# Nanobody recognition of a Rhodococcus Aha1-like domain

A surface that mixes exposed carboxylates with aromatic rings poses a double problem: a binder must cover the nonpolar patches while replacing the water it strips from polar groups. Here the target is a Rhodococcus protein containing an Activator of Hsp90 ATPase homologue 1/2-like C-terminal domain, and the binder is a nanobody. All structures and outcomes in this account are computed predictions, and none has been measured.

Target sequence: MDASSSITRTVVVNAPRSAVWAAITDPDKISQWFGQRTSLDLSVGGKAAFTWDEHGTARAVVTEVDEPNTFGFRWAADMDADPVIGNSTLVRFTLSEHASGTELTVVETGFDTLDRDVADQKRAREGNVQGWHAELDELVAYLHGVKA

Starting nanobody: QVQLVESGGGLVQAGDSLRLSCAASGRGFVARAMGWFRQALGKEREFVAVIYGISRITYYTDSVKGRFTISRDNAKNTVYLQMNSLKPEDTAVYYCARRVPGLFRLADDPDAYDYWGQGTQVTVSS

Predicted starting complex, target first:
């Protein structure tokens, strides 16, 4: 796996796996840490939309649901676009047991499949590296009851 | 709402150190990435550094790597910028900023930030 074409980020949350699962799959809970409004049909092929006011909507199609272990989707690299091959990347959350609660790993792949030159593919990846830093900090704060 | 107040600026000689502080009031400091930008006379505002809230991951613009250190004290809702080995090129107004929650943008993009302080002047004489 080429590290320059993928992102892997792992956090440990002091919460049971069922709570972490709900936080990443219940639209009302997703909206507490990931964008401001969420719609999600939680089934393979279902549509998802994550909205940041004044910035747009990230549109996605659900690719995996294995409750309470794995949730995945393919989402468009550009706001307000429908995800297709060439304009999208694949996101997968996996949850596992940890002595201190739950280990959550997010993997995003396919930046090298974007229909852009290599420099722009790297910029897209780096933007999402920094995005996952921010979003996972928000998720941890949300699950630990730290008010934003 | 949220207010950010910078302090610690001043006039120093090349080679000196300064420590800037940014006190945040309002909610949402702990989870939020916080950044420093600077604006020299006649130039656009440029990114200096960012620190993420819980993970404490940091990024720096190339011209300050090894000389500047960003840090935070979440109990005091305060972000710091330790500036060592100051150069005349570091002369600018320094602004503290808070990152928009969860926005997937590079840290050097000013549009990634929703609140800004009023700035503190740093002047480095040769």
């Amino acid at each position: 796996m080429d590290a320059s074409s993928s992102i892997t980020r792992t956090v440990v949350v002091n919460a049971p796996r069922s709570a972490v699962w709900a936080a990443i799959t219940d639209p009302d809970k997703i909206s507490q840490w990931f964008g401001q409004r969420t719609s999600l049909d939680l089934s393979v092929g279902g549509k998802a939309a994550f909205t940041w006011d004044e910035h747009g909507t990230a549109r996605a199609v659900v690719t995996e649901v294995d409750e309470p272990n794995t949730f995945g989707f393919r989402w468009a690299a550009d706001m307000d676009a429908d995800p297709v091959i060439g304009n999208s990347t694949l996101v997968r959350f996996t949850l596992s047991e940890h002595a201190s609660g739950t280990e959550l790993t997010v993997v995003e792949t396919g930046f090298d499949t974007l229909d852009r030159d290599v420099a722009d593919q790297k910029r897209a990846r780096e933007g999402n590296v920094q995005g996952w830093h921010a979003e996972l900090d928000e998720l941890v704060a949300y699950l630990h009851g730290v008010k934003a | 709402q949220v207010q950010l107040v910078e302090s610690g600026g001043g006039l120093v000689q090349a080679g000196d150190s300064l420590r800037l502080s940014c006190a945040a009031s309002g909610r949402g400091f702990v989870a939020r990435a916080m950044g420093w930008f600077r604006q020299a006379l006649g130039k656009e505002r440029e990114f200096v550094a960012v620190i993420y809230g819980i993970s404490r991951i940091t990024y720096y613009t190339d011209s300050v790597k090894g000389r500047f250190t960003i840090s935070r004290d979440n109990a005091k809702n305060t972000v710091y910028l330790q500036m060592n080995s100051l150069k005349p090129e570091d002369t600018a107004v320094y602004y503290c900023a808070r990152r928009v929650p969860g926005l997937f943008r590079l840290a050097d993009d000013p549009d990634a930030y929703d609140y800004w302080g009023q700035g503190t002047q740093v002047t480095v004489s040769s």

Numbering runs sequentially along each chain, not by an antibody scheme. The nanobody's CDR2 loop lies against the target helix bearing Gln130, His133 and Asp137, while CDR3 reaches toward the target's Trp52 and His55. Mutations are always in the binder, and each trial is compared with the parent, the best design so far.

## Trial 1

In Ser55→Arg/Gly102→His/Leu106→Ser, the original serine hydrogen-bonds to target Asp137, the glycine backbone to target Trp52, and the leucine covers target Arg123, Glu126 and Gly127. The calculation disfavors the combination. Arg55 pairs with Asp137 and His102 gains contacts around target Gln32, but Ser55's backbone bond and the salt bridge from binder Arg32 to target Glu138 disappear. Ser106 hardly reaches the surface, so lost nonpolar cover may contribute.

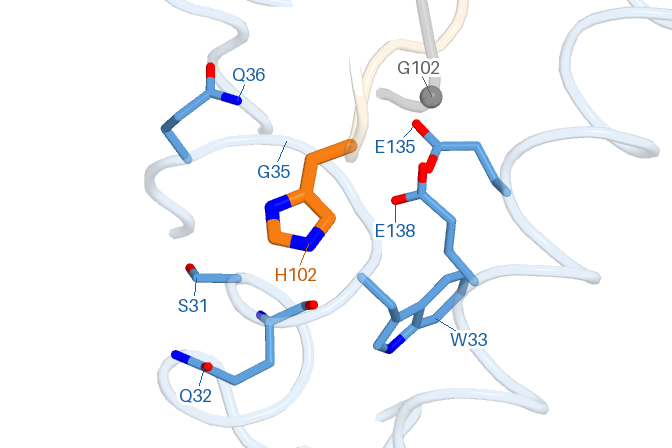
Gly102→His near target Gln32, Trp33 and Gly35, with the old side chain gray, the new one orange and target residues blue. In every panel, a dashed line is a polar contact in that particular model; the text goes by what most predictions agree on, which may be fewer bonds.

## Trial 2

Ser55→Leu/Arg99→Pro/Leu106→Arg changes the same serine and leucine, plus an arginine that grazes the target helix. It is strongly disfavored, and no reliable complex emerges. Leucine lacks a hydroxyl for Asp137 and proline could distort CDR3, but neither cause can be singled out.

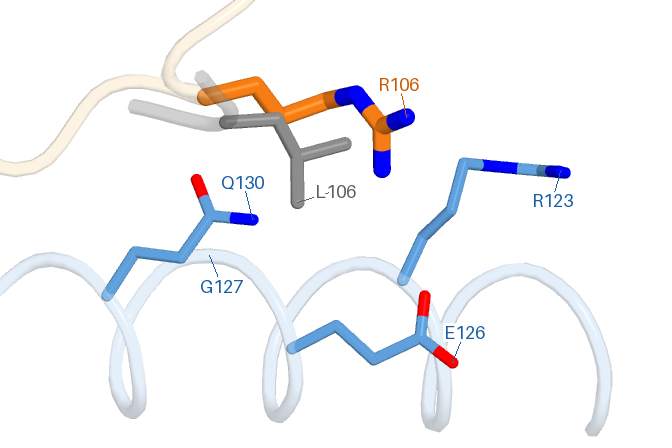
Leu106→Arg with target Arg123, Glu126 and Gly127.

## Trial 3

Arg32→Phe/Tyr52→Phe replaces the arginine paired with target Glu138 and a tyrosine whose hydroxyl bonds to the backbone of target Gln130. The calculation is essentially indifferent, and the parent stays. Phe32 finds no stable partner, while Phe52 still rests on target Gln130, His133 and Ala134. Both polar links appear dispensable here.

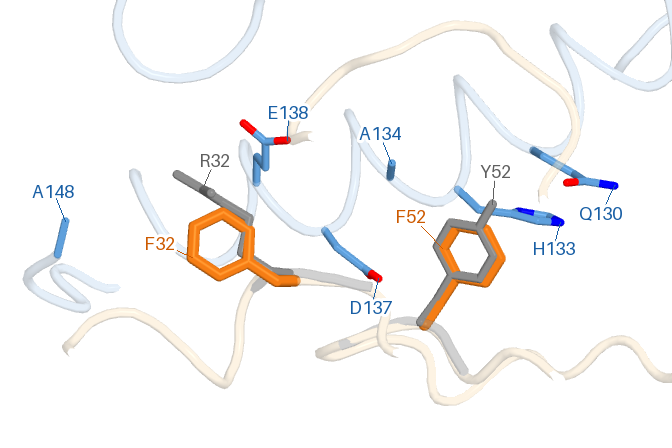
Tyr52→Phe and Arg32→Phe with target Gln130, His133, Ala134 and Glu138.

## Trial 4

Pro101→Arg/Leu103→Tyr alters a proline whose backbone bonds to target Trp52 and a leucine lying against target Trp52 and His55. This pair is favored by the calculation and becomes the parent. Arg101 hydrogen-bonds to the backbone of target Ser31, Gln32 and Gly35 and takes over the Glu138 salt bridge from binder Arg32. Tyr103 both packs against and hydrogen-bonds to His55. Guanidinium, with its spread of donors, plausibly suits this cluster of acceptors, although the mutations share the credit.

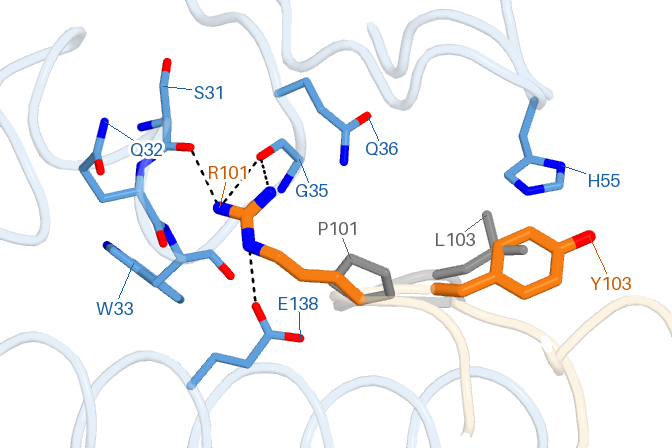
Pro101→Arg and Leu103→Tyr with target Ser31, Gln32, Gly35, His55 and Glu138.

## Trial 5

Arg32→Val/Phe104→Trp changes a now idle arginine and a phenylalanine seated in a target pocket formed by Phe34, Trp52, Trp75, Asn128, Gly131, Trp132 and Glu135. The result is disfavored. Val32 makes no lasting contact, and Trp104 retains only Trp52. The larger ring probably cannot enter the pocket from this position.

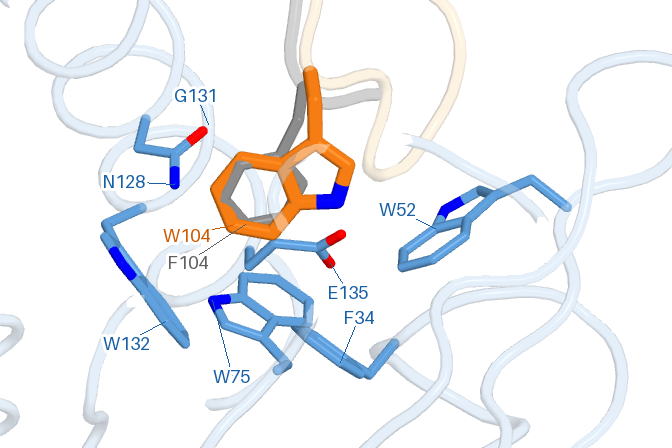
Phe104→Trp with target Phe34, Trp52, Trp75 and Trp132.

## Trial 6

Ile57→Glu/Tyr59→Trp replaces residues that rest on target His133; the tyrosine also hydrogen-bonds to it and covers target Gln130. The calculation disfavors this by a wide margin. Glu57 gains a salt bridge to target Arg9, but Trp59 loses the hydrogen bond and the Gln130 contact. An exposed ion pair may be poor compensation for the tyrosine's fit.

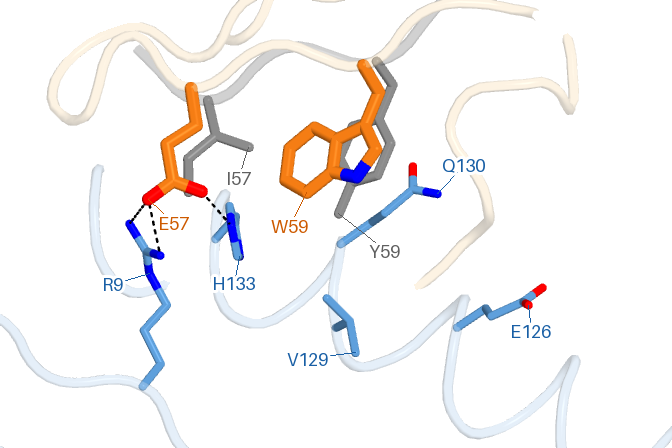
Tyr59→Trp and Ile57→Glu with target Arg9, Gln130 and His133.

## Trial 7

Gly28→Pro/Arg99→Ile/Arg101→Ser alters two marginal contacts and the arginine linking target Glu138 to the backbone around target Gln32. It is disfavored. Pro28 remains peripheral, Ile99 loses touch, and Ser101 only hydrogen-bonds to Glu138. Serine is presumably too short to span the site, and it brings no charge.

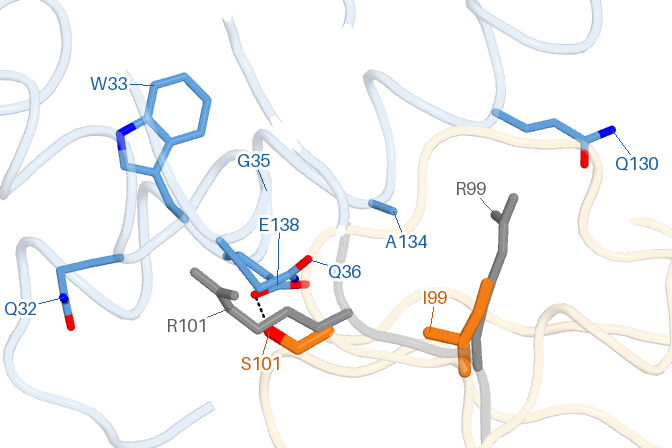
Arg101→Ser and Arg99→Ile with target Gln32, Gly35, Ala134 and Glu138.

## Trial 8

Arg32→Tyr/Tyr52→Thr/Tyr59→Lys changes the idle arginine and both tyrosines lying along target Gln130 and His133. The calculation disfavors the variant. Tyr32 only skims the target, Thr52 bonds to target Asp137 instead of Gln130, and Lys59 abandons His133. Binder Arg101 also loses its salt bridge. The helix face seems better served by flat rings.

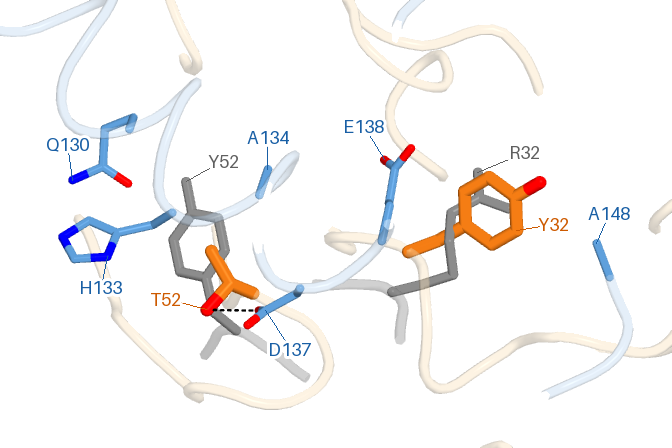
Tyr52→Thr and Arg32→Tyr with target His133, Ala134, Asp137 and Glu138.

## Trial 9

In Ala31→Arg/Ile54→Tyr/Phe104→Gln, the original alanine touches target Ala148, the isoleucine covers target Asp137, Val140 and Ala141, and the phenylalanine fills the pocket. This set is heavily disfavored. Arg31 and Tyr54 gain contacts toward the target's C-terminus, but binder Arg101 loses its salt bridge. Gln104 hydrogen-bonds to target Glu135 while leaving target Phe34, Trp52 and Trp132 untouched. New contacts at the rim probably cannot repay an underfilled aromatic pocket.

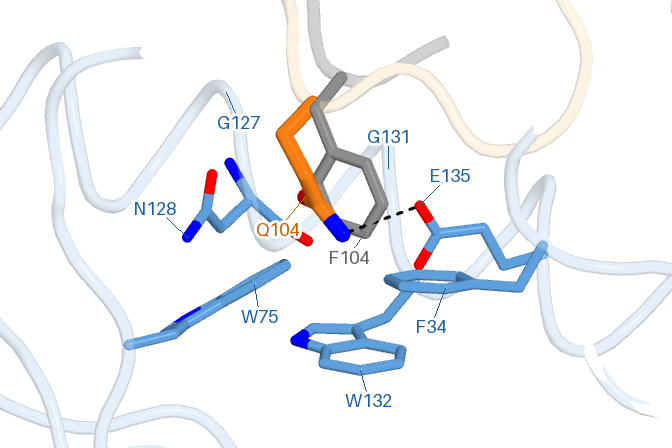
Phe104→Gln with target Phe34, Trp75, Trp132 and Glu135.

## Trial 10

Gly53→Val/Ile57→Tyr/Tyr59→Ile alters a glycine whose backbone bonds to target Asp137, along with the pair resting on target His133. The calculation strongly disfavors it. Tyr57 keeps its contact, but Ile59 leaves His133, Val53 loses the backbone bond, and binder Arg101 gives up its salt bridge. A branched side chain at 53 may prevent the loop from approaching closely.

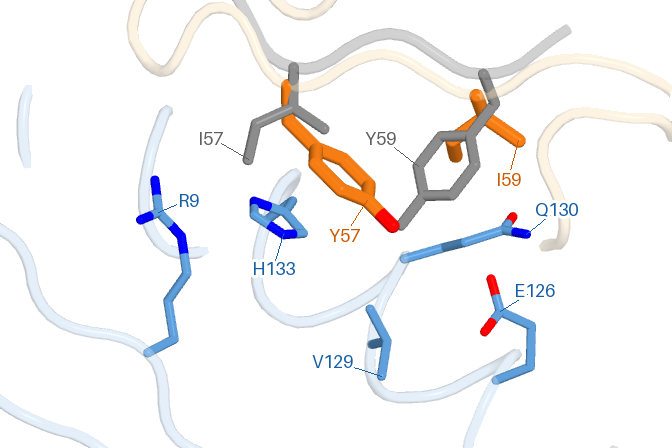
Tyr59→Ile and Ile57→Tyr with target Gln130 and His133.

## Trial 11

Tyr59→Val/Tyr103→Trp replaces tyrosines that hydrogen-bond to target His133 and His55, respectively. The exchange is disfavored. Val59 makes no stable contact, and Trp103 leaves His55 for the pocket that binder Phe104 occupies in the parent. The pocket can apparently admit an indole from this position, but both histidine hydrogen bonds and some neighboring backbone bonds are forfeited.

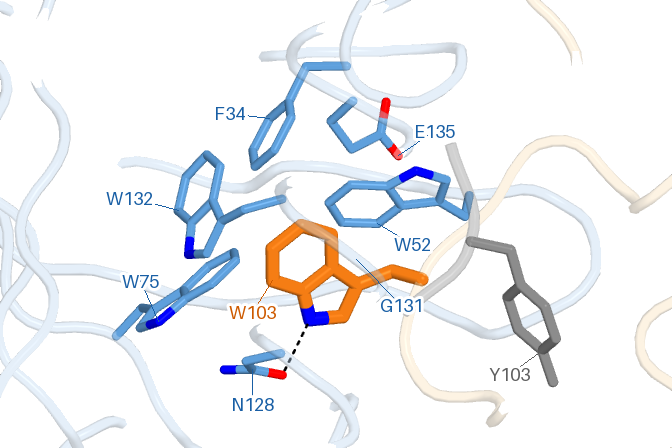
Tyr103→Trp with target Phe34, Trp52, Trp75 and Asn128.

## Trial 12

Ile54→Pro/Arg101→Lys changes an isoleucine that packs on the target helix and bonds to Asp137 through its backbone, plus the arginine paired with target Glu138. The variant is sharply disfavored by the calculation. Proline has no amide hydrogen to donate, and it also loses target Val140 and Ala141. Lys101 keeps the bond to target Ser31, but not those to Gln32 and Gly35, and cedes the salt bridge to binder Arg32. Positive charge alone seems not to reproduce arginine's geometry.

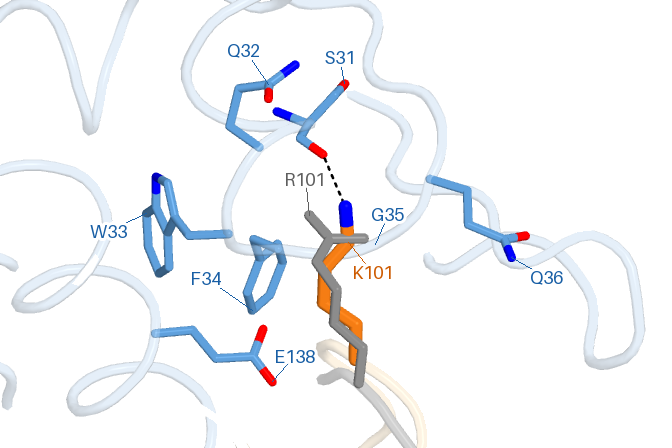
Arg101→Lys with target Ser31, Gln32, Gly35 and Glu138.

## Trial 13

Ile54→Arg/Tyr59→Arg/Arg101→Asn replaces the binder's contacts with target Val140, His133 and Glu138, respectively. The calculation strongly disfavors it and cannot place the nanobody with any certainty. Disturbing several anchors at once is a likely cause, though there are no dependable contacts to confirm this.

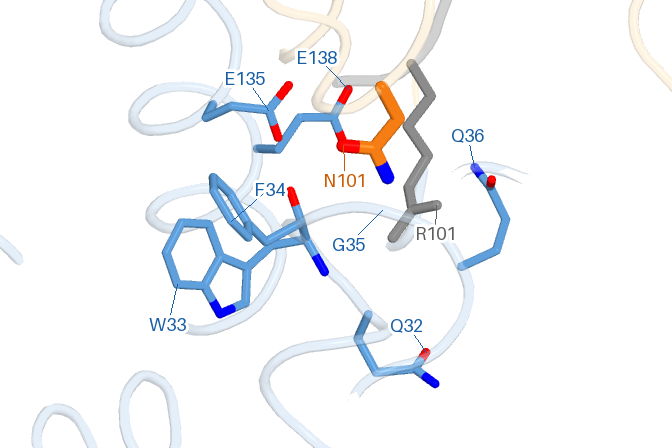
Arg101→Asn with target Gln32, Gly35 and Glu138.

## Trial 14

Ser55→Thr/Tyr103→Gln/Phe104→Asp alters the serine on target Asp137, the tyrosine on target His55 and the ring in the pocket. It is heavily disfavored, with no trustworthy binding arrangement. Burying a carboxylate among aromatic rings and beside target Glu135 should be costly, making Asp104 the leading suspect.

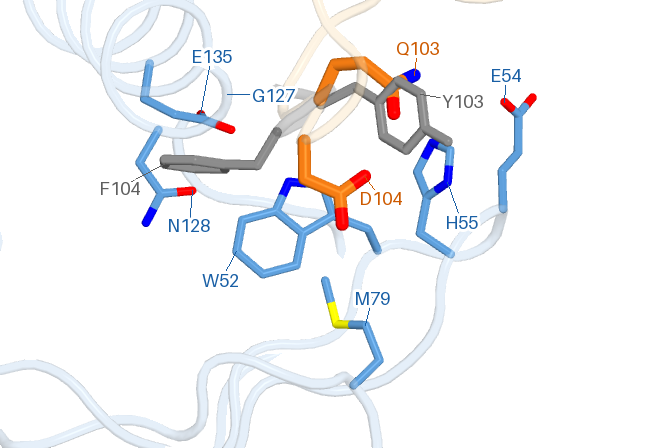
Phe104→Asp and Tyr103→Gln with target Trp52, His55 and Glu135.

## Trial 15

Tyr103→Ile/Arg105→Lys/Ala107→Arg changes the tyrosine on target His55, an arginine that only brushes the surface, and an alanine whose backbone bonds to target Gln130. The calculation disfavors this by a large margin. Ile103 packs on His55 without hydrogen-bonding, Lys105 stays marginal, and Arg107 gains a salt bridge to target Glu126. Binder Ile54 and Tyr59 lose some packing, but these modest changes do not readily explain so large a decline.

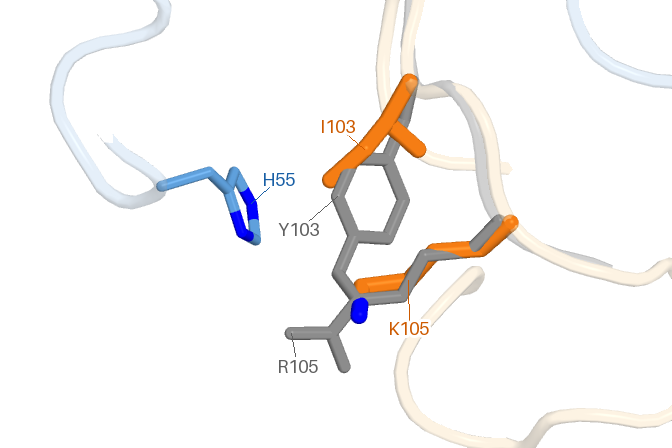
Tyr103→Ile and Arg105→Lys with target His55.

## Trial 16

Tyr52→Phe/Val100→Phe/Arg105→Gly alters the tyrosine bonded to target Gln130, a valine with no stable contact, and the marginal arginine. The calculation favors the combination, which becomes the parent. Phe52 lies along the helix, Phe100 adds packing against target Glu54 and His55, and Gly105 remains peripheral. Binder Arg32 regains its salt bridge to target Glu138. Since Phe52 was part of a neutral pair in trial 3, the gain may come from the new ring at 100 or greater loop freedom at 105.

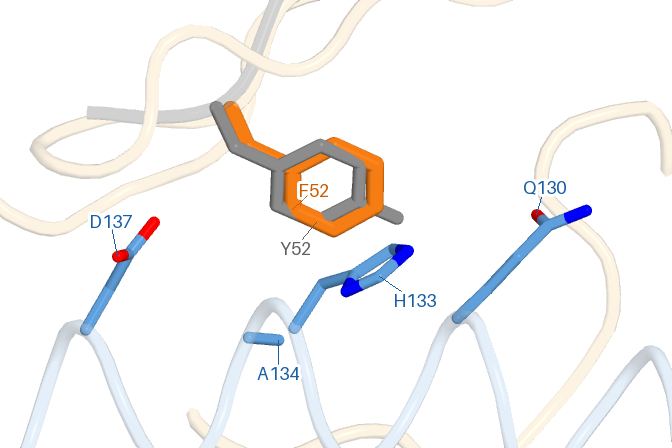
Tyr52→Phe with target Gln130, His133 and Ala134.

## Trial 17

Ser55→Arg/Arg101→His replaces the serine bonded to target Asp137 and the arginine spanning target Ser31, Gln32, Gly35 and Glu138. It is strongly disfavored. Arg55 reaches target Val11 but holds Asp137 only through its backbone. His101 hydrogen-bonds to Ser31 and Glu138, yet both salt bridges to that glutamate vanish. A shorter, largely neutral imidazole is probably a poor substitute for guanidinium.

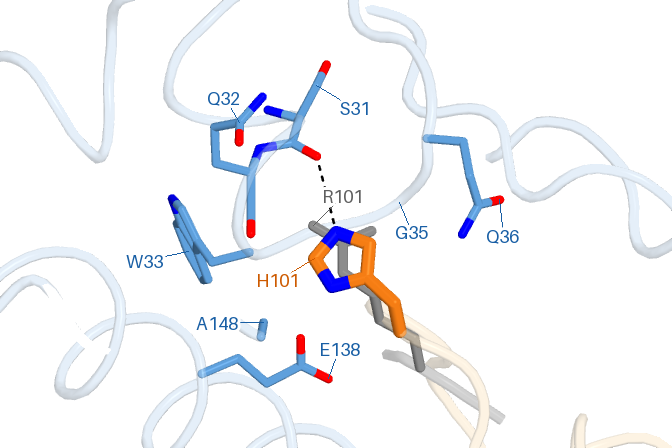
Arg101→His with target Ser31, Gln32, Trp33 and Glu138.

## The resulting design

The best design comes from trial 16 and carries Tyr52→Phe/Val100→Phe/Pro101→Arg/Leu103→Tyr/Arg105→Gly. The calculation strongly favors it over the starting nanobody and models its interface with confidence.

Final sequence: QVQLVESGGGLVQAGDSLRLSCAASGRGFVARAMGWFRQALGKEREFVAVIFGISRITYYTDSVKGRFTISRDNAKNTVYLQMNSLKPEDTAVYYCARRFRGYFGLADDPDAYDYWGQGTQVTVSS

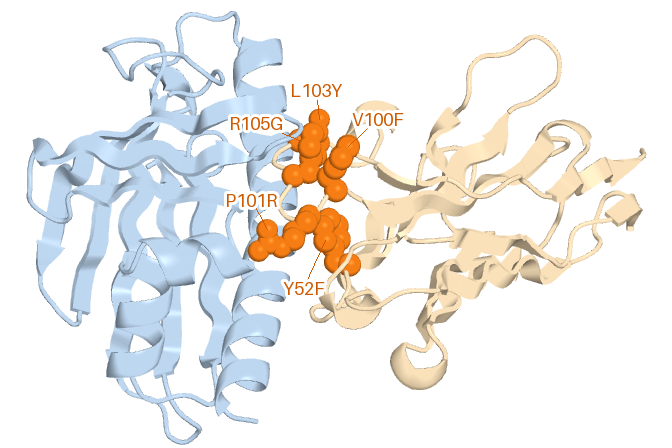
The whole final complex, with the target pale blue, the binder pale orange and side chains that differ from the start as orange spheres.

## What the target asks of a binder

In CDR3, the predictions favor phenylalanine at binder position 104 for the aromatic pocket, and arginine at 101 for target Glu138 and the nearby backbone. They also favor rings at 100 and 103 against target His55, with Leu106 covering target Glu126 and Gly127.

In CDR2, the predictions favor retaining Gly53, Ile54 and Ser55, whose backbone surrounds target Asp137. Binder Ile57 and Tyr59 cover target His133, and position 52 accepts phenylalanine or tyrosine. Binder Arg32 appears less important.

Most of these preferences are inferred from combined mutations. On that evidence, the predictions argue against polar or oversized residues at 104, other donors in place of Arg101, bulk at 53 or 55, proline at 54, and replacing Tyr59. New salt bridges at the rim do not rescue the designs that make them, so the predictions favor extending the interface while leaving its anchors intact.